Designing a minibinder against a bacterial F420-dependent oxidoreductase

Our target is a bacterial PPOX class F420-dependent oxidoreductase of the TIGR03668 family, or possibly one domain of it: MDRPEALRRLSEARVGRLASADAGGIPHVVPFVFAVDGETVYWAVDQKPKRSRELKRLSNIRENPNVELVVDHYEEDWDRVWWIRAGGPARILEDGEESERAGRLLQEKYRQYRADPPGGPVVAIEIARLSWWQAAG

We begin with this 75-residue minibinder: GMMDLPKETATKVMFAMAKELGDDEARALAEMLAATPEDDGEDIDQIVLVFYVLYGDEFDAFMAKYGDEYGYHHH

Co-folded model of the target and the binder:
Amino acid sequence: MDRPEALRRLSEARVGRLASADAGGIPHVVPFVFAVDGETVYWAVDQKPKRSRELKRLSNIRENPNVELVVDHYEEDWDRVWWIRAGGPARILEDGEESERAGRLLQEKYRQYRADPPGGPVVAIEIARLSWWQAAG
Amino acid sequence: GMMDLPKETATKVMFAMAKELGDDEARALAEMLAATPEDDGEDIDQIVLVFYVLYGDEFDAFMAKYGDEYGYHHH
Repeated sequence: MDRPEALRRLSEARVGRLASADAGGIPHVVPFVFAVDGETVYWAVDQKPKRSRELKRLSNIRENPNVELVVDHYEEDWDRVWWIRAGGPARILEDGEESERAGRLLQEKYRQYRADPPGGPVVAIEIARLSWWQAAG
Repeated sequence: GMMDLPKETATKVMFAMAKELGDDEARALAEMLAATPEDDGEDIDQIVLVFYVLYGDEFDAFMAKYGDEYGYHHH
């Protein structure tokens, strides 16, 4: 696997795991969905007023913008497994052309977002680091 | 839809579906949701969203058949 193929597999993956940390380095990991445009990963905050406290991912990013995500393929034929890890700084997008474009990409990729568009900001992750592993096959 | 279910109901449905499908990934998501504190609303919503992204067609079929048992009204 080379960098263009790793980016393609990252872009096609439908579910990943997102890691963030507060200023003290306490980690948080959650499954998430996302879209890729060039070397930027976008995900949406579903900010509905029913929450009693701020989303942990957002508060972590405000304290520490460095995030990491992993996507993988697991199956029992271990000659066919692989993973891709992407990391870099996150930016919270409240509005603007980039935010609107990210929203369209997310709705194109996920029928769930077409049915119920997210109401909160978009987060953009710059892919500053990309690494991968693939079984020999 | 599924995103509107209370955590307890979503957890029960996800376990029941994982058993019916015989699917270890579905069970892992159900176990993760069950272990998530009620006040971690972001984590709850993300786990349920990911489950529905992966198993949405199966959820719709399951609730068409069994939804009355969970107080679910089909939309």

The site has a hydrophobic patch, formed by target residues V15, V30, P31, F32 and V33, with Y110, Q112 and Y113 nearby. It is also rich in positive charge, from R14, R17, K48, R51, R53, R57 and R111, although it includes the acidic D46 as well.

The starting binder meets this surface mainly with its third helix. Binder residues I47, V50, V53 and L54 lie against the hydrophobic patch, while D40, E42, D45 and D57 form salt bridges with target arginines. From the second helix, M32 reaches the target's P31.

Every structure and every effect on binding that we discuss comes from computation, and none has been measured. Each variant is made from the best design so far, which we call the parent, and is compared with it.

1. The mutation P6S leaves predicted binding essentially unchanged. Position 6 sits in a loop near the binder's N-terminus, and neither proline nor serine holds a lasting contact with the target. Elsewhere, the salt bridge from binder E42 to target R57 disappears, at no evident cost. We keep the starting design as the parent.

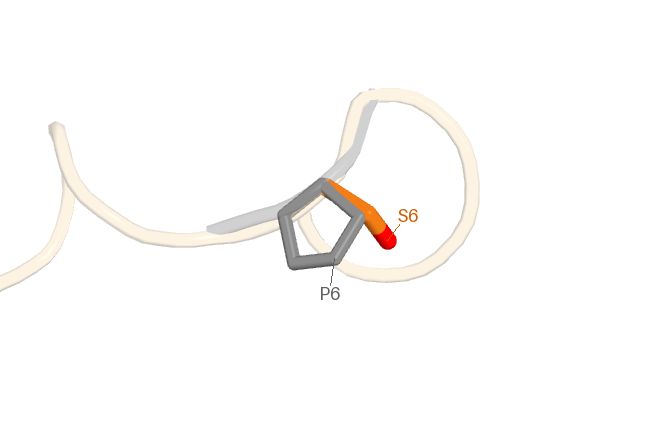
Close-up of P6S, with no target residue near enough to draw; in these views the old side chain is gray, the new one orange and target residues blue. Here and below, any dashes link polar atoms that lie close in one sampled model; a bond that most other predictions lack is treated as absent in the text.

2. E42D is predicted to boost binding. Early in the third helix, the glutamate rests against target L55 and R57, forms a salt bridge with R57 and hydrogen bonds to the backbone of K56 and R57. Aspartate, one carbon shorter, retains only the L55 contact and the salt bridge, while the backbone of binder G41 gains a hydrogen bond to target R51. Perhaps the shorter acid lets this end of the helix settle more comfortably, though the contacts alone do not make the gain obvious. E42D is carried forward.

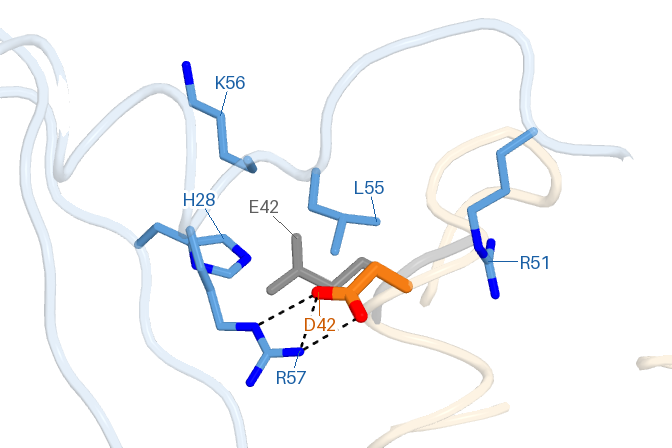
E42D, shown with target residues H28, R51, L55, K56 and R57.

3. With E25D, computed binding goes down. The glutamate, in the binder's second helix, only grazes target R17, and the aspartate has no persistent contact at all. The hydrogen bond from binder G41 to target R51 is lost too. Since the charge is the same, we can infer that reach matters here, with the shorter side chain falling short of the arginine. The parent keeps E25.

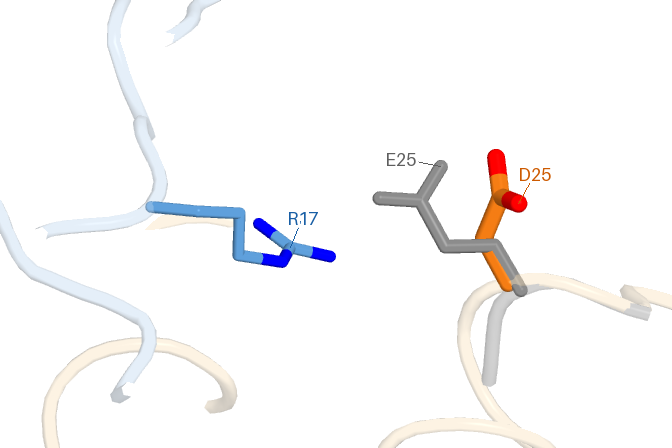
E25D, shown with target residue R17.

4. The variant carrying both M3F and G41L is a better predicted binder. In the N-terminal loop, methionine hardly reaches target K48, whereas phenylalanine lies against it. In the third helix, L41 trades the glycine's backbone hydrogen bond to target R51 for side-chain contact with the same residue. Lysine and arginine have long hydrocarbon stems, which can make good partners for nonpolar groups.

Other contacts adjust as well. Binder E25 now meets target V15, binder L29 meets P31, and binder D42 switches its salt bridge from R57 to R51, while binder D43 and L49 let go of V30 and Y113, respectively. We cannot divide the credit between the two mutations, and both enter the new parent.

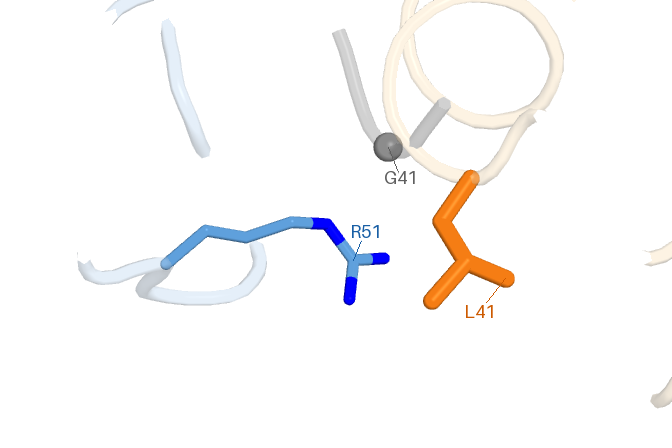
G41L, shown with target residue R51.

5. L41T is predicted to diminish binding. Threonine offers target R51 a hydrogen bond in place of leucine's nonpolar contact. Binder D40 and D42 pick up salt bridges to target R53 and R57, but binder F3 comes away from K48, and E25 from both V15 and R17. The larger, nonpolar leucine may help hold the binder where those other contacts can form. We stay with L41.

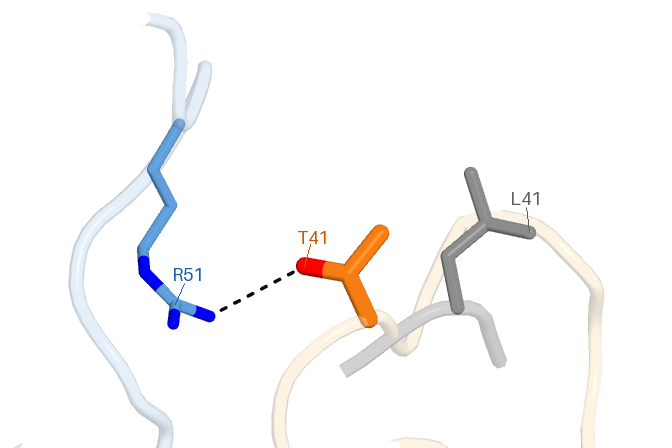
L41T, shown with target residue R51.

6. Combine L41Y with V50L, and computed binding goes down sharply. In the parent, L41 leans on target R51, and V50, in the middle of the third helix, sits on target P31 and F32. The variant yields no reliable bound structure, so we have no new contacts to examine. Both replacements are larger, and crowding is a plausible cause, but either mutation or both could be responsible. Neither is kept.

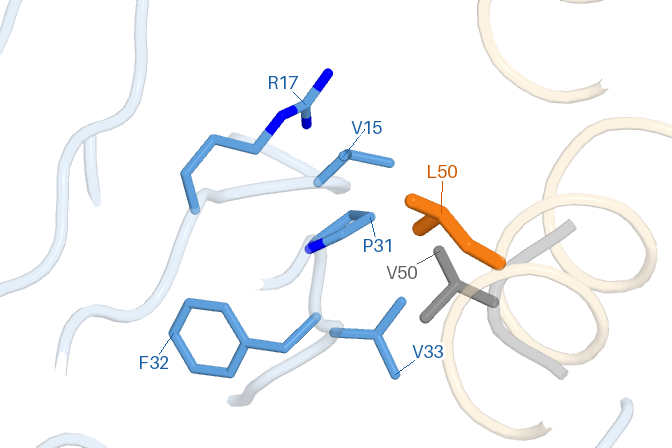
V50L, shown with target residues V15, R17, P31, F32 and V33.

7. L41D gives a poorer predicted binder. The aspartate stays in contact with target R51 and adds a salt bridge to it, as we might expect of an acid beside an arginine. However, the binder moves on the target. Its D39 and D42 gain salt bridges to R53 and R57, while its F3, E25 and L29 lose their hold on K48, V15 and P31. Taken with the threonine variant, this suggests that a polar bond to R51 does not make up for what leucine supplies. The parent stands.

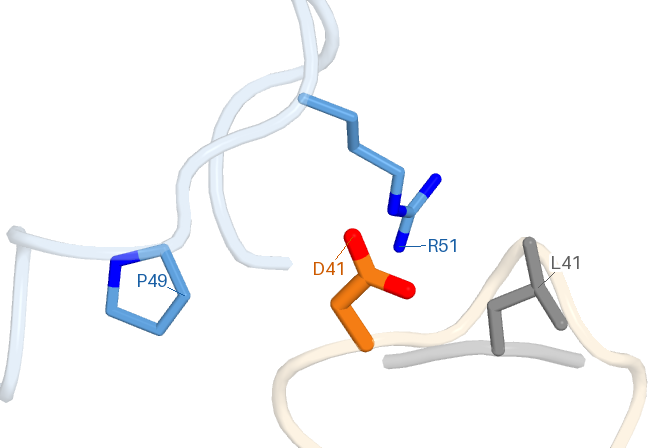
L41D, shown with target residues P49 and R51.

8. L54F is predicted to diminish binding greatly. Late in the third helix, leucine nestles among target R14, V15 and V33, whereas phenylalanine touches only V15. The binder is repositioned, its F3, E25 and L29 again lose contacts, and its D45 ends up near target D46, placing two negative charges together. Phenylalanine is hydrophobic too, so the likely difficulty is shape: a broad, rigid ring may not fit where a branched side chain does. We retain L54.

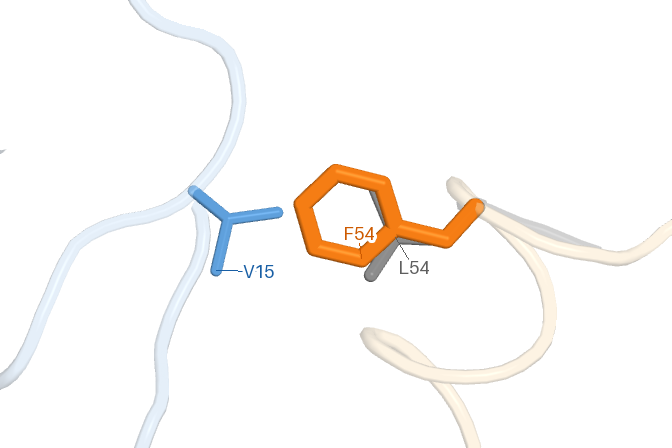
L54F, shown with target residue V15 and with the old binder superimposed on the new pose.

9. V53N together with G56H makes a far poorer predicted binder. Both positions are in the third helix, where the parent's V53 lies against target V33, Y110 and Y113, and G56 just brushes Q112. The variant cannot be placed on the target with any confidence. A polar amide may be unwelcome among those hydrophobic groups, or histidine may need room that glycine does not, and this pairing cannot tell us which. We discard both mutations.

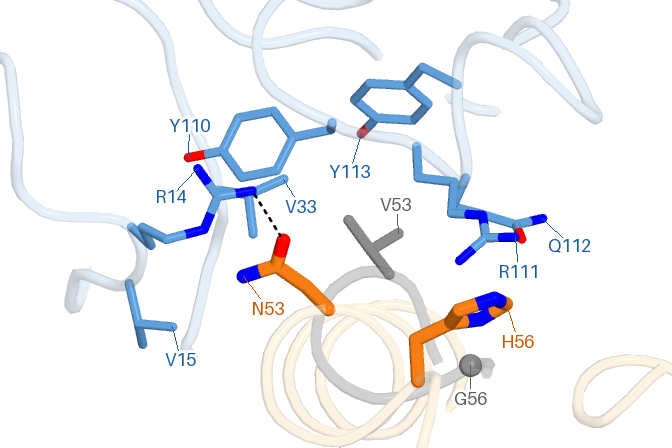
V53N and G56H, shown with target residues R14, V15, V33, Y110, R111, Q112 and Y113.

10. Computed binding goes down with Y52T. The tyrosine, also in the third helix, rests against target Q112, and with threonine that contact gives way to a backbone hydrogen bond to the same residue. Binder D42 regains its salt bridge to target R57, but F3, E25 and L29 part from K48, V15 and P31. The broad aromatic surface probably supports the interface in a way that a small side chain cannot. Y52 remains.

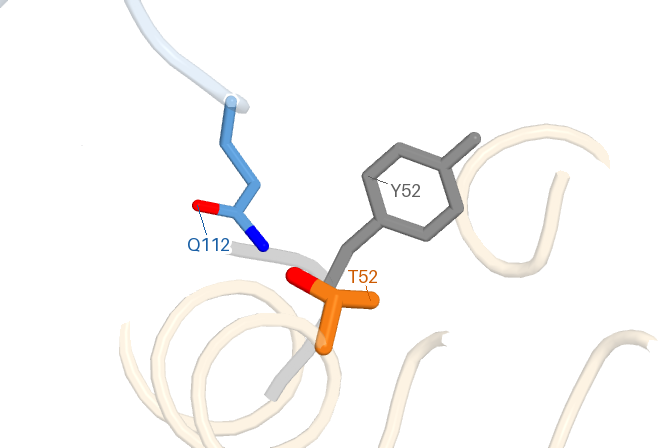
Y52T, shown with target residue Q112.

11. For V50D, computed binding falls steeply. Valine covers target P31 and F32, and with aspartate no dependable complex emerges. This time position 50 changes alone, so we can assign the loss to it. Burying a carboxylate against proline and phenylalanine would strip away its water without supplying a partner, which is a likely explanation. The parent keeps its valine.

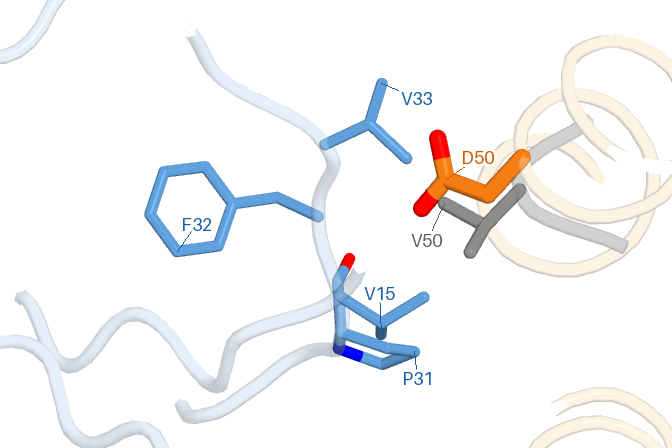
V50D, shown with target residues V15, P31, F32 and V33.

12. The L54Q variant is a much poorer predicted binder. Glutamine keeps leucine's contact with target V15 but gives up R14 and V33. Binder F3 and E25 also lose their partners, and added salt bridges from binder D40 and D42 do not compensate. We have now seen an aromatic and a polar replacement fare similarly, so this spot seems to need both leucine's shape and its nonpolar character. The parent is unchanged.

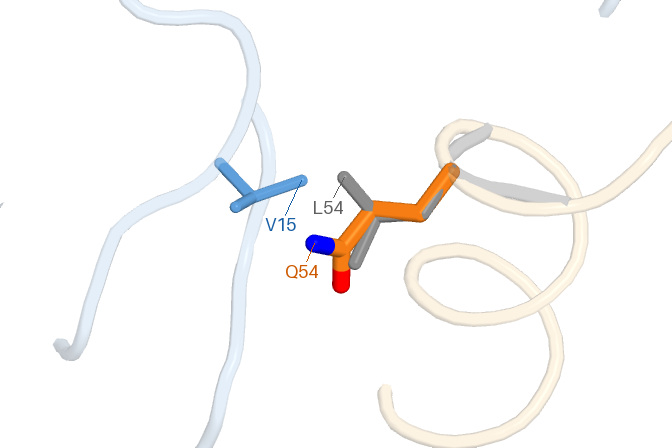
L54Q, shown with target residue V15 and with the old binder superimposed on the new pose.

13. E25I is predicted to diminish binding by a wide margin. In the current parent, the glutamate lies against target V15 and forms a salt bridge with R17. Isoleucine maintains neither, and the binder sits differently, with its F3 leaving target K48 and its Q46 leaving V30. Recall that aspartate preserves the charge and also does worse. Together, these results suggest that position 25 needs an acid with enough length to reach R17. We keep the glutamate.

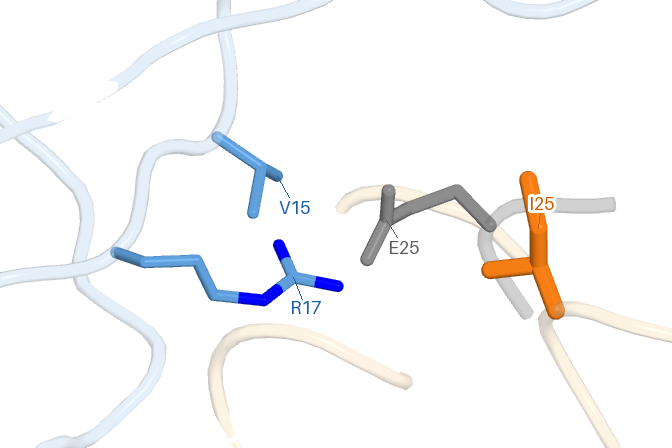
E25I, shown with target residues V15 and R17.

14. With L49Y, computed binding stays about level. Here in the third helix, leucine lies against target D46. Tyrosine preserves that contact and extends to target Y113, touching it and making a hydrogen bond. The backbone at binder F3 and L5 also gains hydrogen bonds to target R51, while binder D42 loses its salt bridge to that arginine. The position evidently has room for a ring, but the added contacts bring no clear advantage, and the mutation is not adopted.

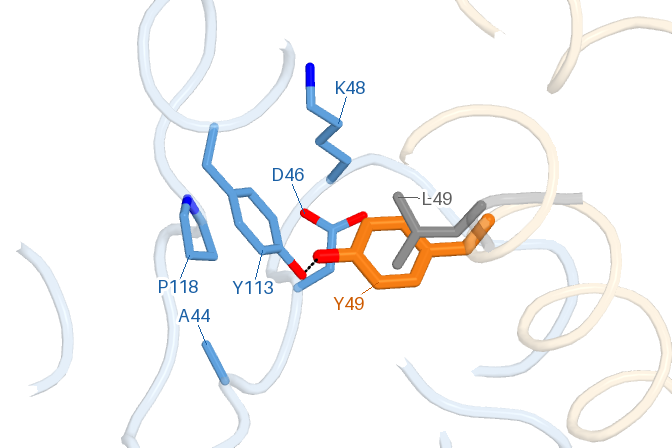
L49Y, shown with target residues A44, D46, K48, Y113 and P118.

15. L29R yields a poorer predicted binder. From the second helix, leucine contacts target P31. Arginine gives that up and puts its positive charge near target R17. The binder moves, its E25 loses both V15 and the salt bridge to R17, and its F3 leaves K48. Repulsion between the arginines, along with the loss of nonpolar contact, is a reasonable reading. L29 stays in the parent.

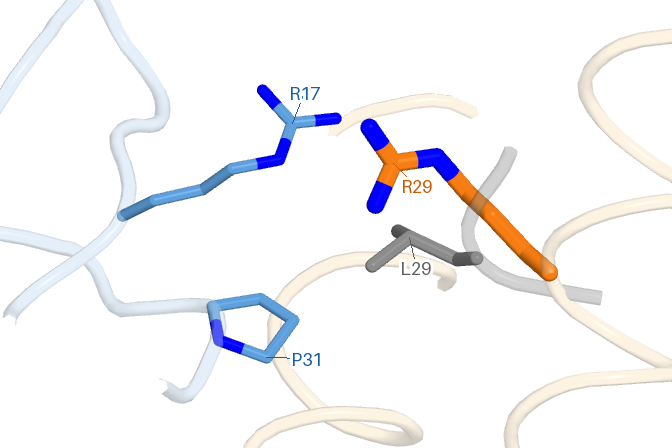
L29R, shown with target residues R17 and P31.

16. With L49N, computed binding goes up. Asparagine remains against target D46, as leucine does, and adds a hydrogen bond to it. An amide can donate such a bond to an aspartate, which leucine cannot do, and the tyrosine we saw earlier directs its hydrogen bond to Y113 instead. Satisfying D46 is therefore a plausible source of the gain, which comes even though binder D42 loses its salt bridge to target R51. L49N joins the parent.

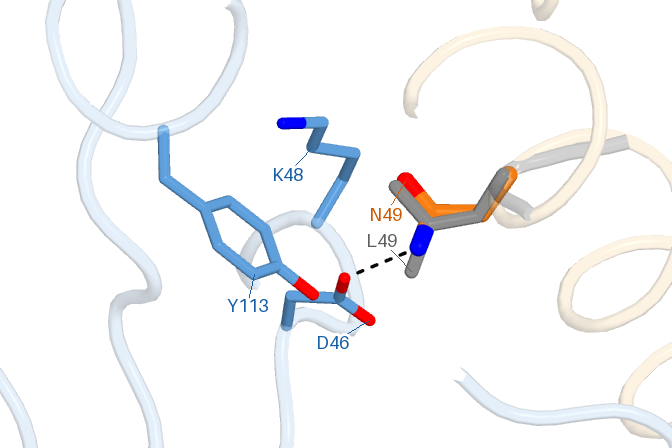
L49N, shown with target residues D46, K48 and Y113.

17. Q46E combined with V53Y is predicted to diminish binding severely. In the third helix, the binder's Q46 lies against target V30 and R57 and hydrogen bonds to R57 and the backbone of P31. Glutamate exchanges these for a salt bridge to R57 and contact with L55. At position 53, tyrosine keeps target V33 and Y113, loses Y110 and forms a hydrogen bond to target D46. The loss could reflect glutamate's inability to donate a hydrogen bond to the backbone, tyrosine's bulk, or both. Neither mutation is carried forward.

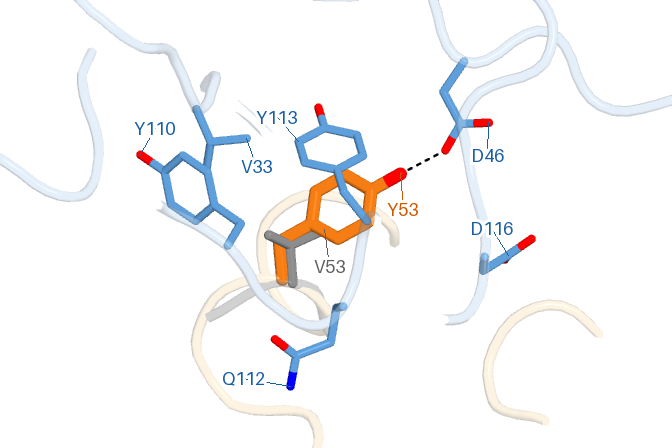
V53Y, shown with target residues V33, D46, Y110, Q112, Y113 and D116.

The best design overall is variant 16, which carries M3F, G41L, E42D and L49N. It is a far better predicted binder than the starting design, and its interface is modelled with confidence.

Here is its sequence: GMFDLPKETATKVMFAMAKELGDDEARALAEMLAATPEDDLDDIDQIVNVFYVLYGDEFDAFMAKYGDEYGYHHH

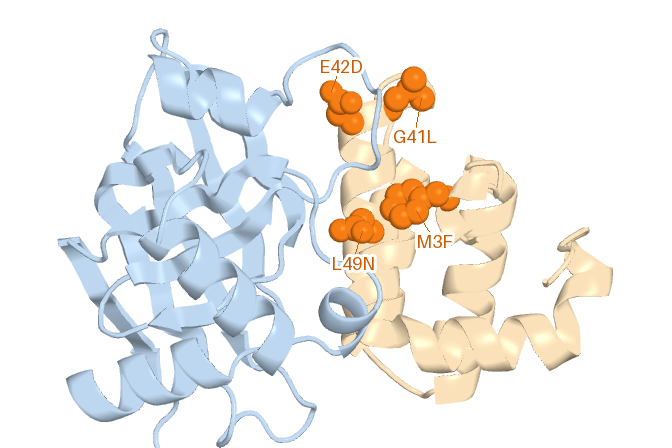
The whole final complex, with the target in pale blue, the binder in pale orange and the side chains that differ from the start as orange spheres.

So what does this target want from a binder? At the centre, the predictions favor a helix with modestly sized nonpolar side chains: V50 on target P31 and F32, V53 on V33, Y110 and Y113, and L54 among R14, V15 and V33. The evidence for V53 is less direct, since it changes only alongside other mutations. Binder L29, M32 and I47 gather around target P31, and the ring of Y52 covers Q112. The pairing of F3 and L41 is also favored, although only F3, against target K48, shows a steady contact in the final model.

Around that centre, the predictions favor polar groups of the appropriate length: a long acid at binder position 25 for target R17, a short acid at 42 beside L55, and an amide at 49 for D46. The final model also has binder Q46 hydrogen bonding to R57 and the P31 backbone, D43 bonding to H28, and D45 and D57 pairing with R51 and R111.

They argue against a charge at binder position 50, an aromatic ring or a polar group at 54, a small polar side chain at 41 or 52, and a positive charge near target R17. Even on this arginine-rich surface, several poorer predicted binders gain salt bridges while losing the contacts of F3 and E25, so the predictions favor preserving the close fit over adding charge pairs.